# Designing a nanobody against a RidA family protein

The surface covered by the nanobody was a mostly helical patch, with adjoining loops, on a RidA family protein from Burkholderiales.

Target sequence: MGNLICSSGIGGKDPADGQLPPDAASQARLAFDNMERLLEAGGATLADVAKLTVYAKDNSVRQAINTEWLRCFPDAADRPARHILIQDLQHGMWLQLEFIALIQKAG

Starting nanobody sequence: QVQLQESGGGLVQPGGSLRLSCAASGSISSLNSMGWYRQPPGKQREWVATIYNDGPTHYADSVKGRFAISRDNAKNTVYLQMNDLKPEDTAVYYCNAVAGLTQSWGQGTQVTVSS

Backbone model:
Amino acid sequence: MGNLICSSGIGGKDPADGQLPPDAASQARLAFDNMERLLEAGGATLADVAKLTVYAKDNSVRQAINTEWLRCFPDAADRPARHILIQDLQHGMWLQLEFIALIQKAG
Amino acid sequence: QVQLQESGGGLVQPGGSLRLSCAASGSISSLNSMGWYRQPPGKQREWVATIYNDGPTHYADSVKGRFAISRDNAKNTVYLQMNDLKPEDTAVYYCNAVAGLTQSWGQGTQVTVSS
């Protein structure tokens, strides 16, 4: 079995300034980008993600989650398992990601 | 159910500009977003830019500051203004539209940047 990577919560803060944009679409894009950056730092790529859990403020952010999900995982045959849960989040947060990834080759 | 038709591709010199268009038709009332992808020669399709129905835009790092995505809601058309073009921007550019978890794709338009 290859290397397993489990993330903590990944929010939609802009890594350049640490600020959380006010709108859901910007937070969703940044959260997915931050996930990709974390995967790269761990020697993995989006293709290695086996499961994605999304904690959402409410269902209104679901459209943005779907758009970014399809951007990051465009081939239906290669998509991870996905589970979206509604959860109380810190003030101003629209979503938070957690992933499990499995690296096919050791780093 | 959503049909997408790209246009505006062509041959251009490095440093030049092109504007791509993508006209959407069909069941367009439920779209979340539209965007552009590209497939360089011999490589996988890669994301370029997205515009959400409520206005936010996002760009791949490789095009940020050079490309601008916009939408004309009256024409149901999304544009990609491509400035300061480089040889690595050579690709087939595909329009994309998202409704729920359904994606629609255009047939593609060729952009070639060569001196």

Every structure and outcome here reflects a computed view of the interface, and none was measured in a laboratory. Residues are numbered sequentially along each chain, without an antibody numbering scheme. All replacements were in the binder, and each design was built from the running best.

1. According to the prediction, N32→F and S33→A in CDR1 made the binder better at holding the target. The starting nanobody could not be placed reliably, but now its F32 lay against target Q63 and A64, and its A33 grazed target T67. The aromatic ring may have covered this helical surface better than asparagine, although neither replacement was tested alone. Both were carried forward.

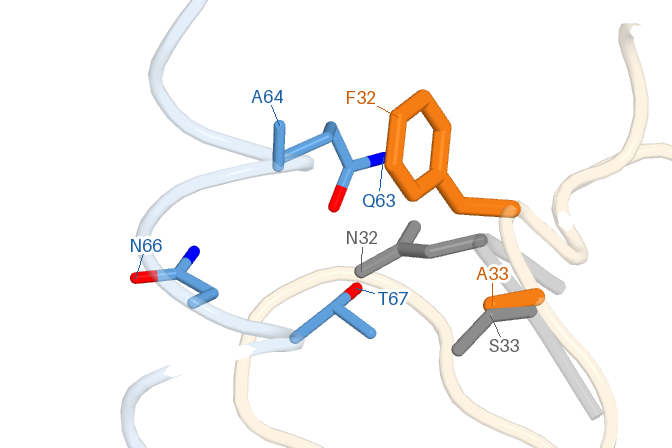
N32→F and S33→A, with old side chains in gray, new ones in orange, and target Q63, A64, N66 and T67 in blue. In every panel, a dashed line is a polar contact in that particular model; the text counts only contacts that most of the models share.

2. Carrying Y52→E, Y59→W and A99→V, the binder was predicted to bind far worse than the running best. Binder Y52 had rested on target A25, A64 and T67 and hydrogen-bonded to E68, whereas the other two positions had little or no contact. The variant had no dependable placement, perhaps because glutamate removed the ring and faced an acidic partner.

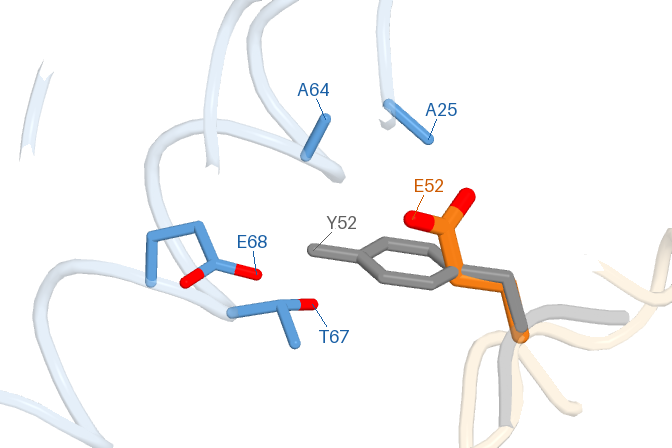
Y52→E, overlaid on the earlier pose, with target A25, A64, T67 and E68.

3. Following F32→N, H58→Y and G100→E, predicted binding was greatly reduced. Binder F32 had covered target Q63 and A64, binder H58 had leaned on target R29, and the backbone of binder G100 had hydrogen-bonded to target Q63. No convincing complex remained. Loss of the phenylalanine ring was a plausible cause, but three contact points changed at once.

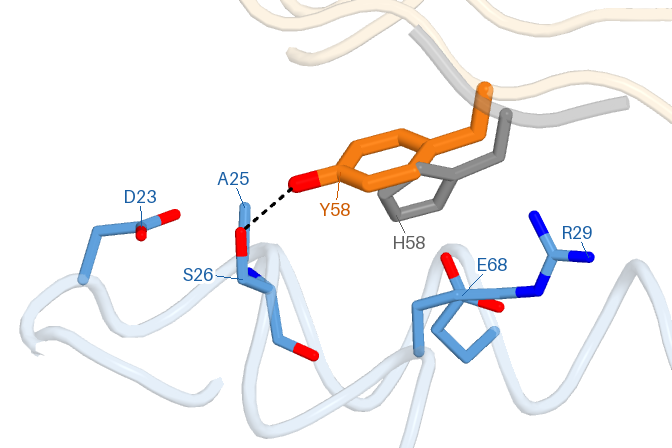
H58→Y with target D23, A25, S26, R29 and E68.

4. Y59→F, G100→L and L101→E left the nanobody a much weaker binder in the model, with its position uncertain. In CDR3, G100 had supplied the backbone bond to target Q63, and L101 had touched target N66, while binder Y59 had no regular partner. Glycine permits backbone shapes that leucine disfavors, so an altered loop may have contributed.

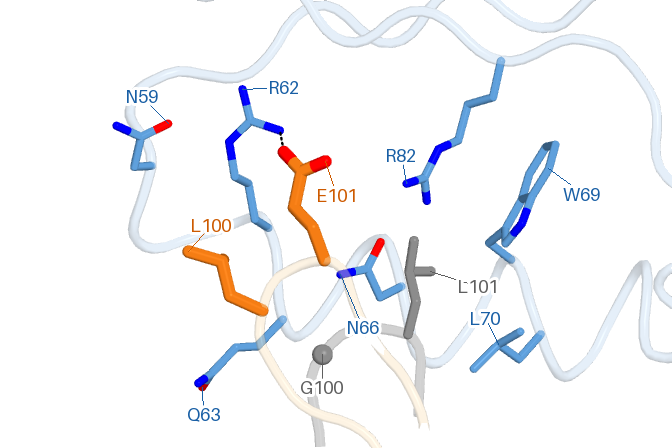
G100→L and L101→E with target residues including R62, Q63 and N66.

5. For the T50→S and Y52→L variant, the computed result was a large loss relative to the running best. Binder T50 had only brushed target T67, so the lack of a settled complex more likely reflected the loss of binder Y52. Leucine is hydrophobic, but offers neither a flat ring nor a hydroxyl for target E68.

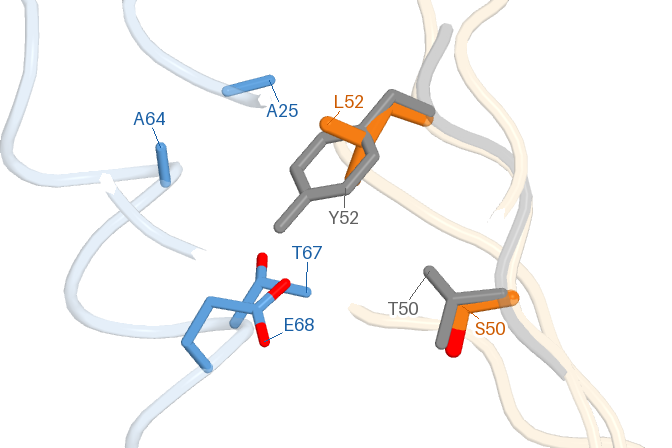
Y52→L and T50→S, overlaid on the earlier pose, with target A25, A64, T67 and E68.

6. Consider H58→F and Q103→R. Relative to the running best, predicted affinity was sharply lowered. Binder H58 had met target R29 and binder Q103 had met target L70, but the variant could not be positioned reliably. Phenylalanine lacks histidine's polar nitrogens, and the new arginine may have been repelled by target R71 and R79.

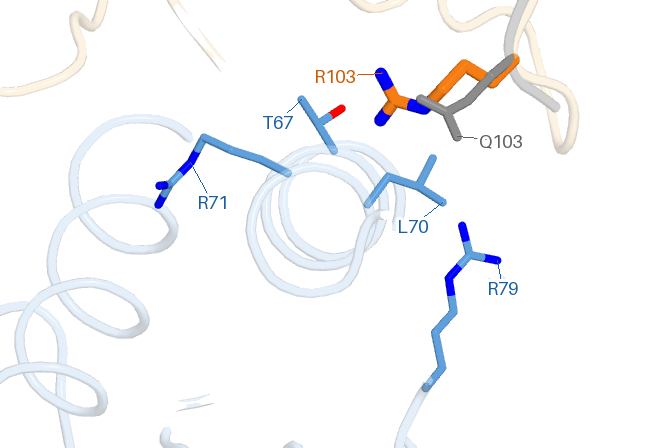
Q103→R, overlaid on the earlier pose, with target T67, L70, R71 and R79.

7. According to the prediction, F32→N and Q103→R made the binder far worse at holding the target. The side chains that had covered target Q63, A64 and L70 were exchanged, and no clear binding mode emerged. Both replacements had appeared in earlier losses, always with others, so either the missing ring or the added positive charge could have been responsible.

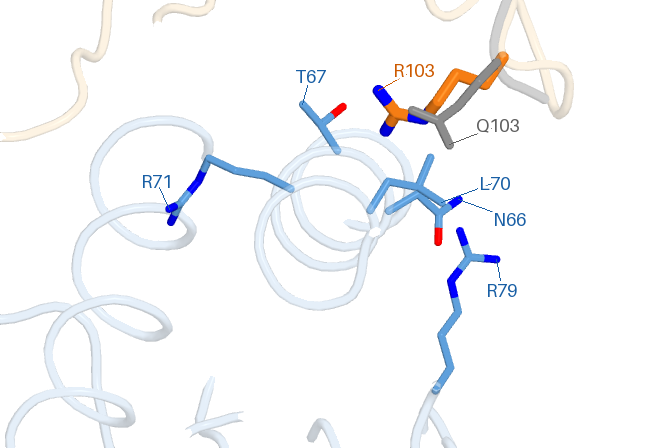
Q103→R, overlaid on the earlier pose, with target N66, L70, R71 and R79.

8. Carrying S30→T, Y52→G and Y59→F, the binder was expected to bind far worse than the running best. Binder S30 had merely skimmed target Q63, and binder Y59 had made no lasting contact. The loss of a definite placement therefore pointed again to position 52, where glycine left no side chain to cover the helix or reach target E68.

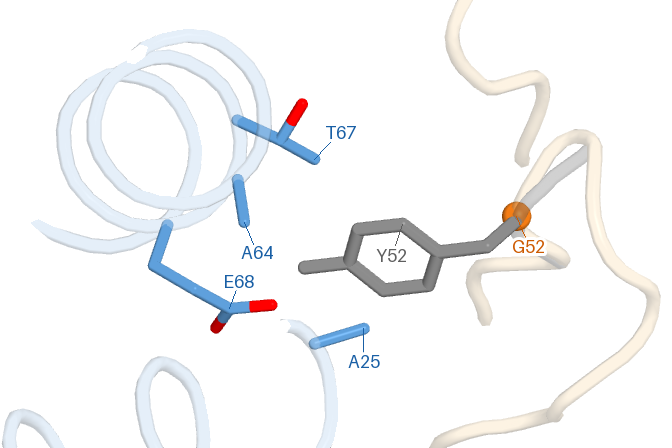
Y52→G, overlaid on the earlier pose, with target A25, A64, T67 and E68.

9. Following D54→Y, T102→S and Q103→E, predicted binding was greatly enhanced. Binder Y54 reached target A25, where aspartate had made no consistent contact. Binder E103 lay on target L70 as glutamine had, and position 102 stayed unengaged. The nanobody shifted, bringing its framework Y37 onto target L70 and P74 and its A33 more firmly onto target T67, while its L101 left target N66. The added ring and a negative charge near target arginines may both have helped. All three replacements were carried forward.

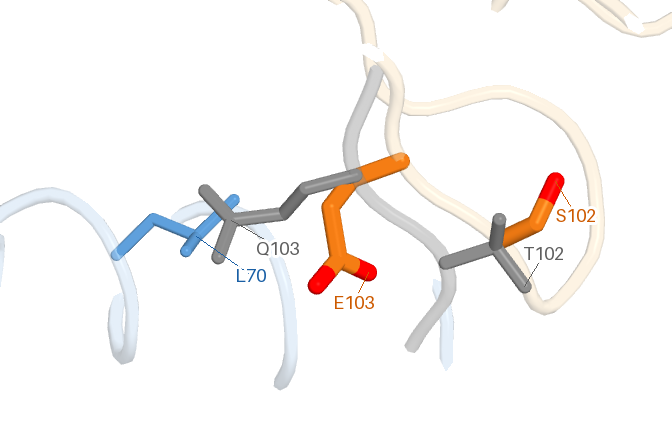
Q103→E and T102→S with target L70, the old binder overlaid on the new pose.

10. A33→S and E103→L left the nanobody a much weaker binder in the model. Binder S33 added a hydrogen bond to target T67, and binder L103 still touched target L70. The pose moved, giving binder Y52, H58 and V98 new contacts with target A64, A25 and L70, respectively. However, binder Y37 lost target L70 and P74, and binder F32 lost target T67. These losses may have outweighed the gains, and hydrophobic contact alone seemed insufficient at position 103.

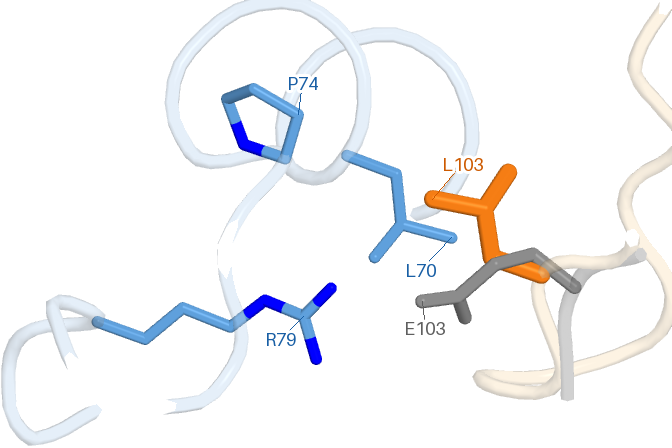
E103→L with target L70, P74 and R79, the old binder overlaid on the new pose.

11. For the A33→S, Y54→D and E103→Q variant, computed binding fell far below that of the running best. These reversions to the starting residues affected contacts with target T67, A25 and L70, respectively, and left the complex poorly defined. Binder F32 and S102 were still present, so they were apparently not enough to hold it.

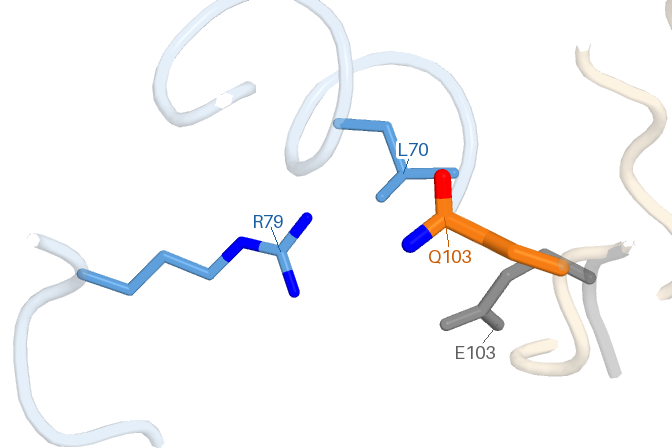
E103→Q, overlaid on the earlier pose, with target L70 and R79.

12. Consider Y52→Q, N96→W and V98→H. Modelled affinity was much lower than for the running best, and no trustworthy arrangement was found. Binder N96 had lightly touched target L70, and binder V98 had sat against target Q63 and T67. Larger residues may have crowded the helix, while glutamine probably could not reproduce both the ring contacts of binder Y52 and its bond to target E68.

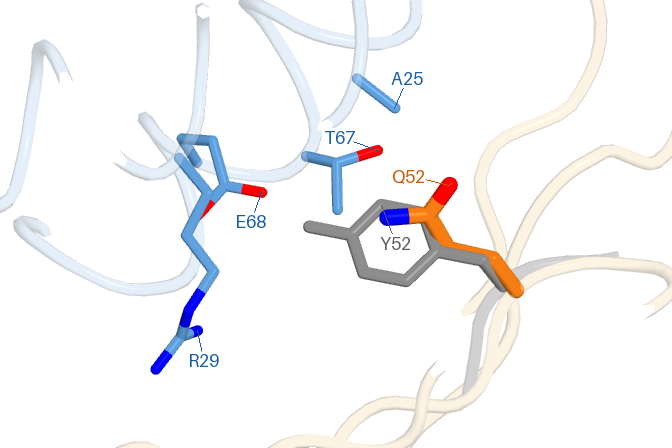
Y52→Q, overlaid on the earlier pose, with target A25, R29, T67 and E68.

13. According to the prediction, H58→D and G100→L made the binder far worse at holding the target. Binder H58 had both rested on and hydrogen-bonded to target R29, while binder G100 by now only grazed target Q63. The variant's position was unresolved. Although aspartate complements arginine in charge, it may have lacked the reach and flat surface of histidine, or leucine may have disturbed CDR3.

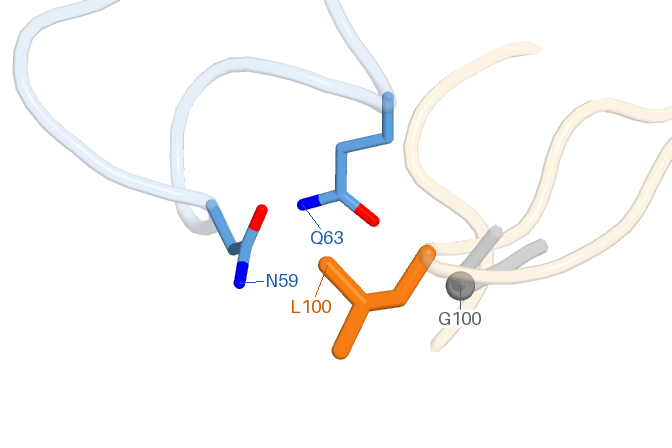
G100→L, overlaid on the earlier pose, with target N59 and Q63.

14. Carrying L31→I, A33→S and L101→D, the binder was predicted to bind better than the running best. Position 31 remained without a steady partner, and binder S33 hydrogen-bonded to target T67. Binder L101 had pressed on target R62, whereas D101 only brushed R62 and N66. Elsewhere, binder E103 gained a salt bridge to target R79, binder V98 exchanged target Q63 and T67 for N66, and binder Q44 lost target D75. The new polar bonds may explain the gain, although S33 had also appeared in losing designs. All three replacements were carried forward.

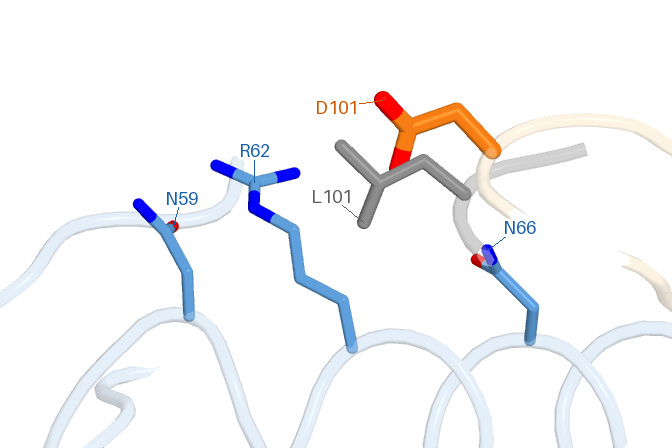
L101→D with target N59, R62 and N66.

15. F32→L, Y52→R and Y54→E left the nanobody a much weaker binder in the model. The three rings had together covered target A25, Q63, A64 and T67, and without them no credible complex formed. Arginine could in principle have paired with target E68, but that opportunity apparently did not compensate for the lost aromatic surface.

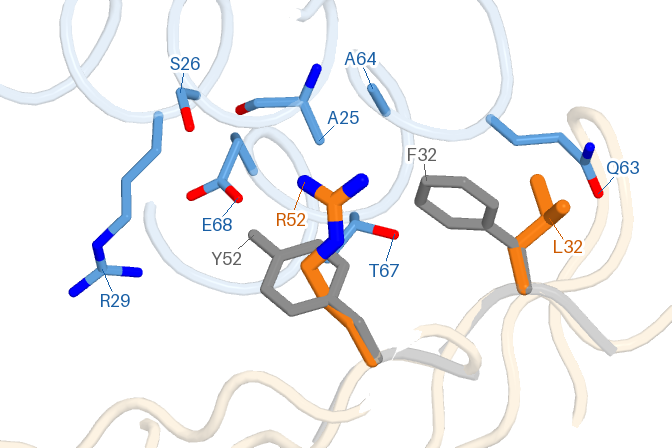
Y52→R and F32→L, overlaid on the earlier pose, with target A25, Q63, A64, T67 and E68.

16. For the F32→W, G100→Y and E103→Y variant, the computed result was a loss relative to the running best. Binder W32 kept target Q63 and A64 but traded T67 for A25. Binder Y100 touched target N59 and no longer made the backbone bond to Q63, and binder Y103 lay on target N66 and L70 without the salt bridge to R79. Although binder Q44 and V98 regained target D75 and Q63, respectively, the added contact seemed not to repay the lost polar bonds.

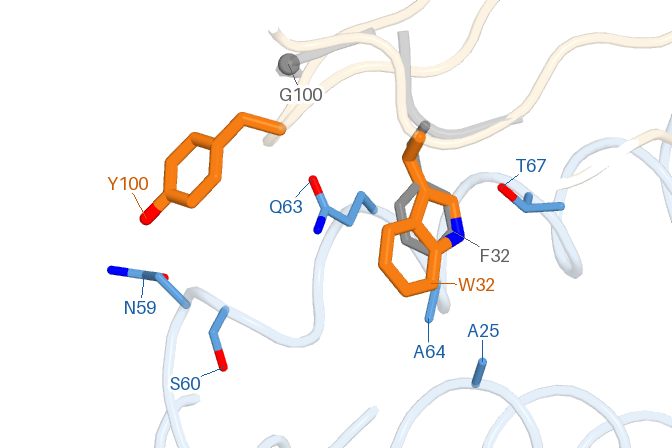
F32→W and G100→Y with target A25, N59, Q63, A64 and T67.

Design 14 was the best overall, with a confidently modelled interface and far better predicted binding than the starting nanobody. It carried L31→I, N32→F, D54→Y, L101→D, T102→S and Q103→E, with position 33 restored to serine.

Final sequence: QVQLQESGGGLVQPGGSLRLSCAASGSISSIFSMGWYRQPPGKQREWVATIYNYGPTHYADSVKGRFAISRDNAKNTVYLQMNDLKPEDTAVYYCNAVAGDSESWGQGTQVTVSS

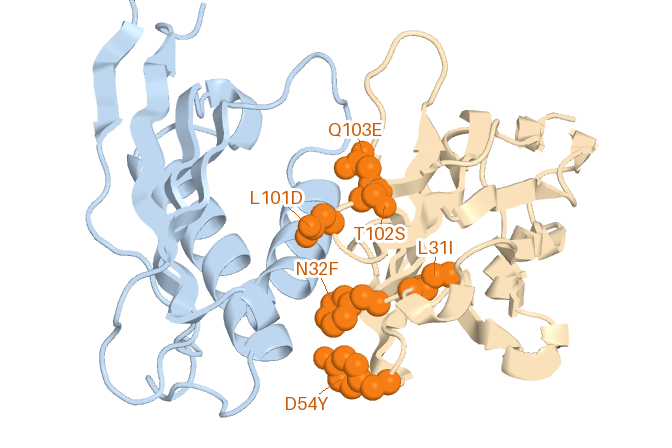
The whole final complex, with the target pale blue, the binder pale orange and side chains that differ from the start as orange spheres.

The predictions favored aromatic binder side chains over the target's helices: F32 on target Q63, A64 and T67, Y54 on target A25, and Y52 on target T67 with a hydrogen bond to E68. Around these, they favored matched polar groups: a small S33 for target T67, H58 for target R29, the G100 backbone for target Q63, and an acidic E103 lying across target L70 to reach R79. The binder's framework completed the interface, with Y37, R45 and W47 covering the patch formed by target L70, R71 and P74, and Q44 hydrogen-bonding to target D78.

The predictions disfavored designs that removed the rings at binder positions 32, 52 or 54, replaced H58 or G100, or put arginine, leucine or tyrosine at 103. Because replacements always came in groups, each of these preferences remains an inference.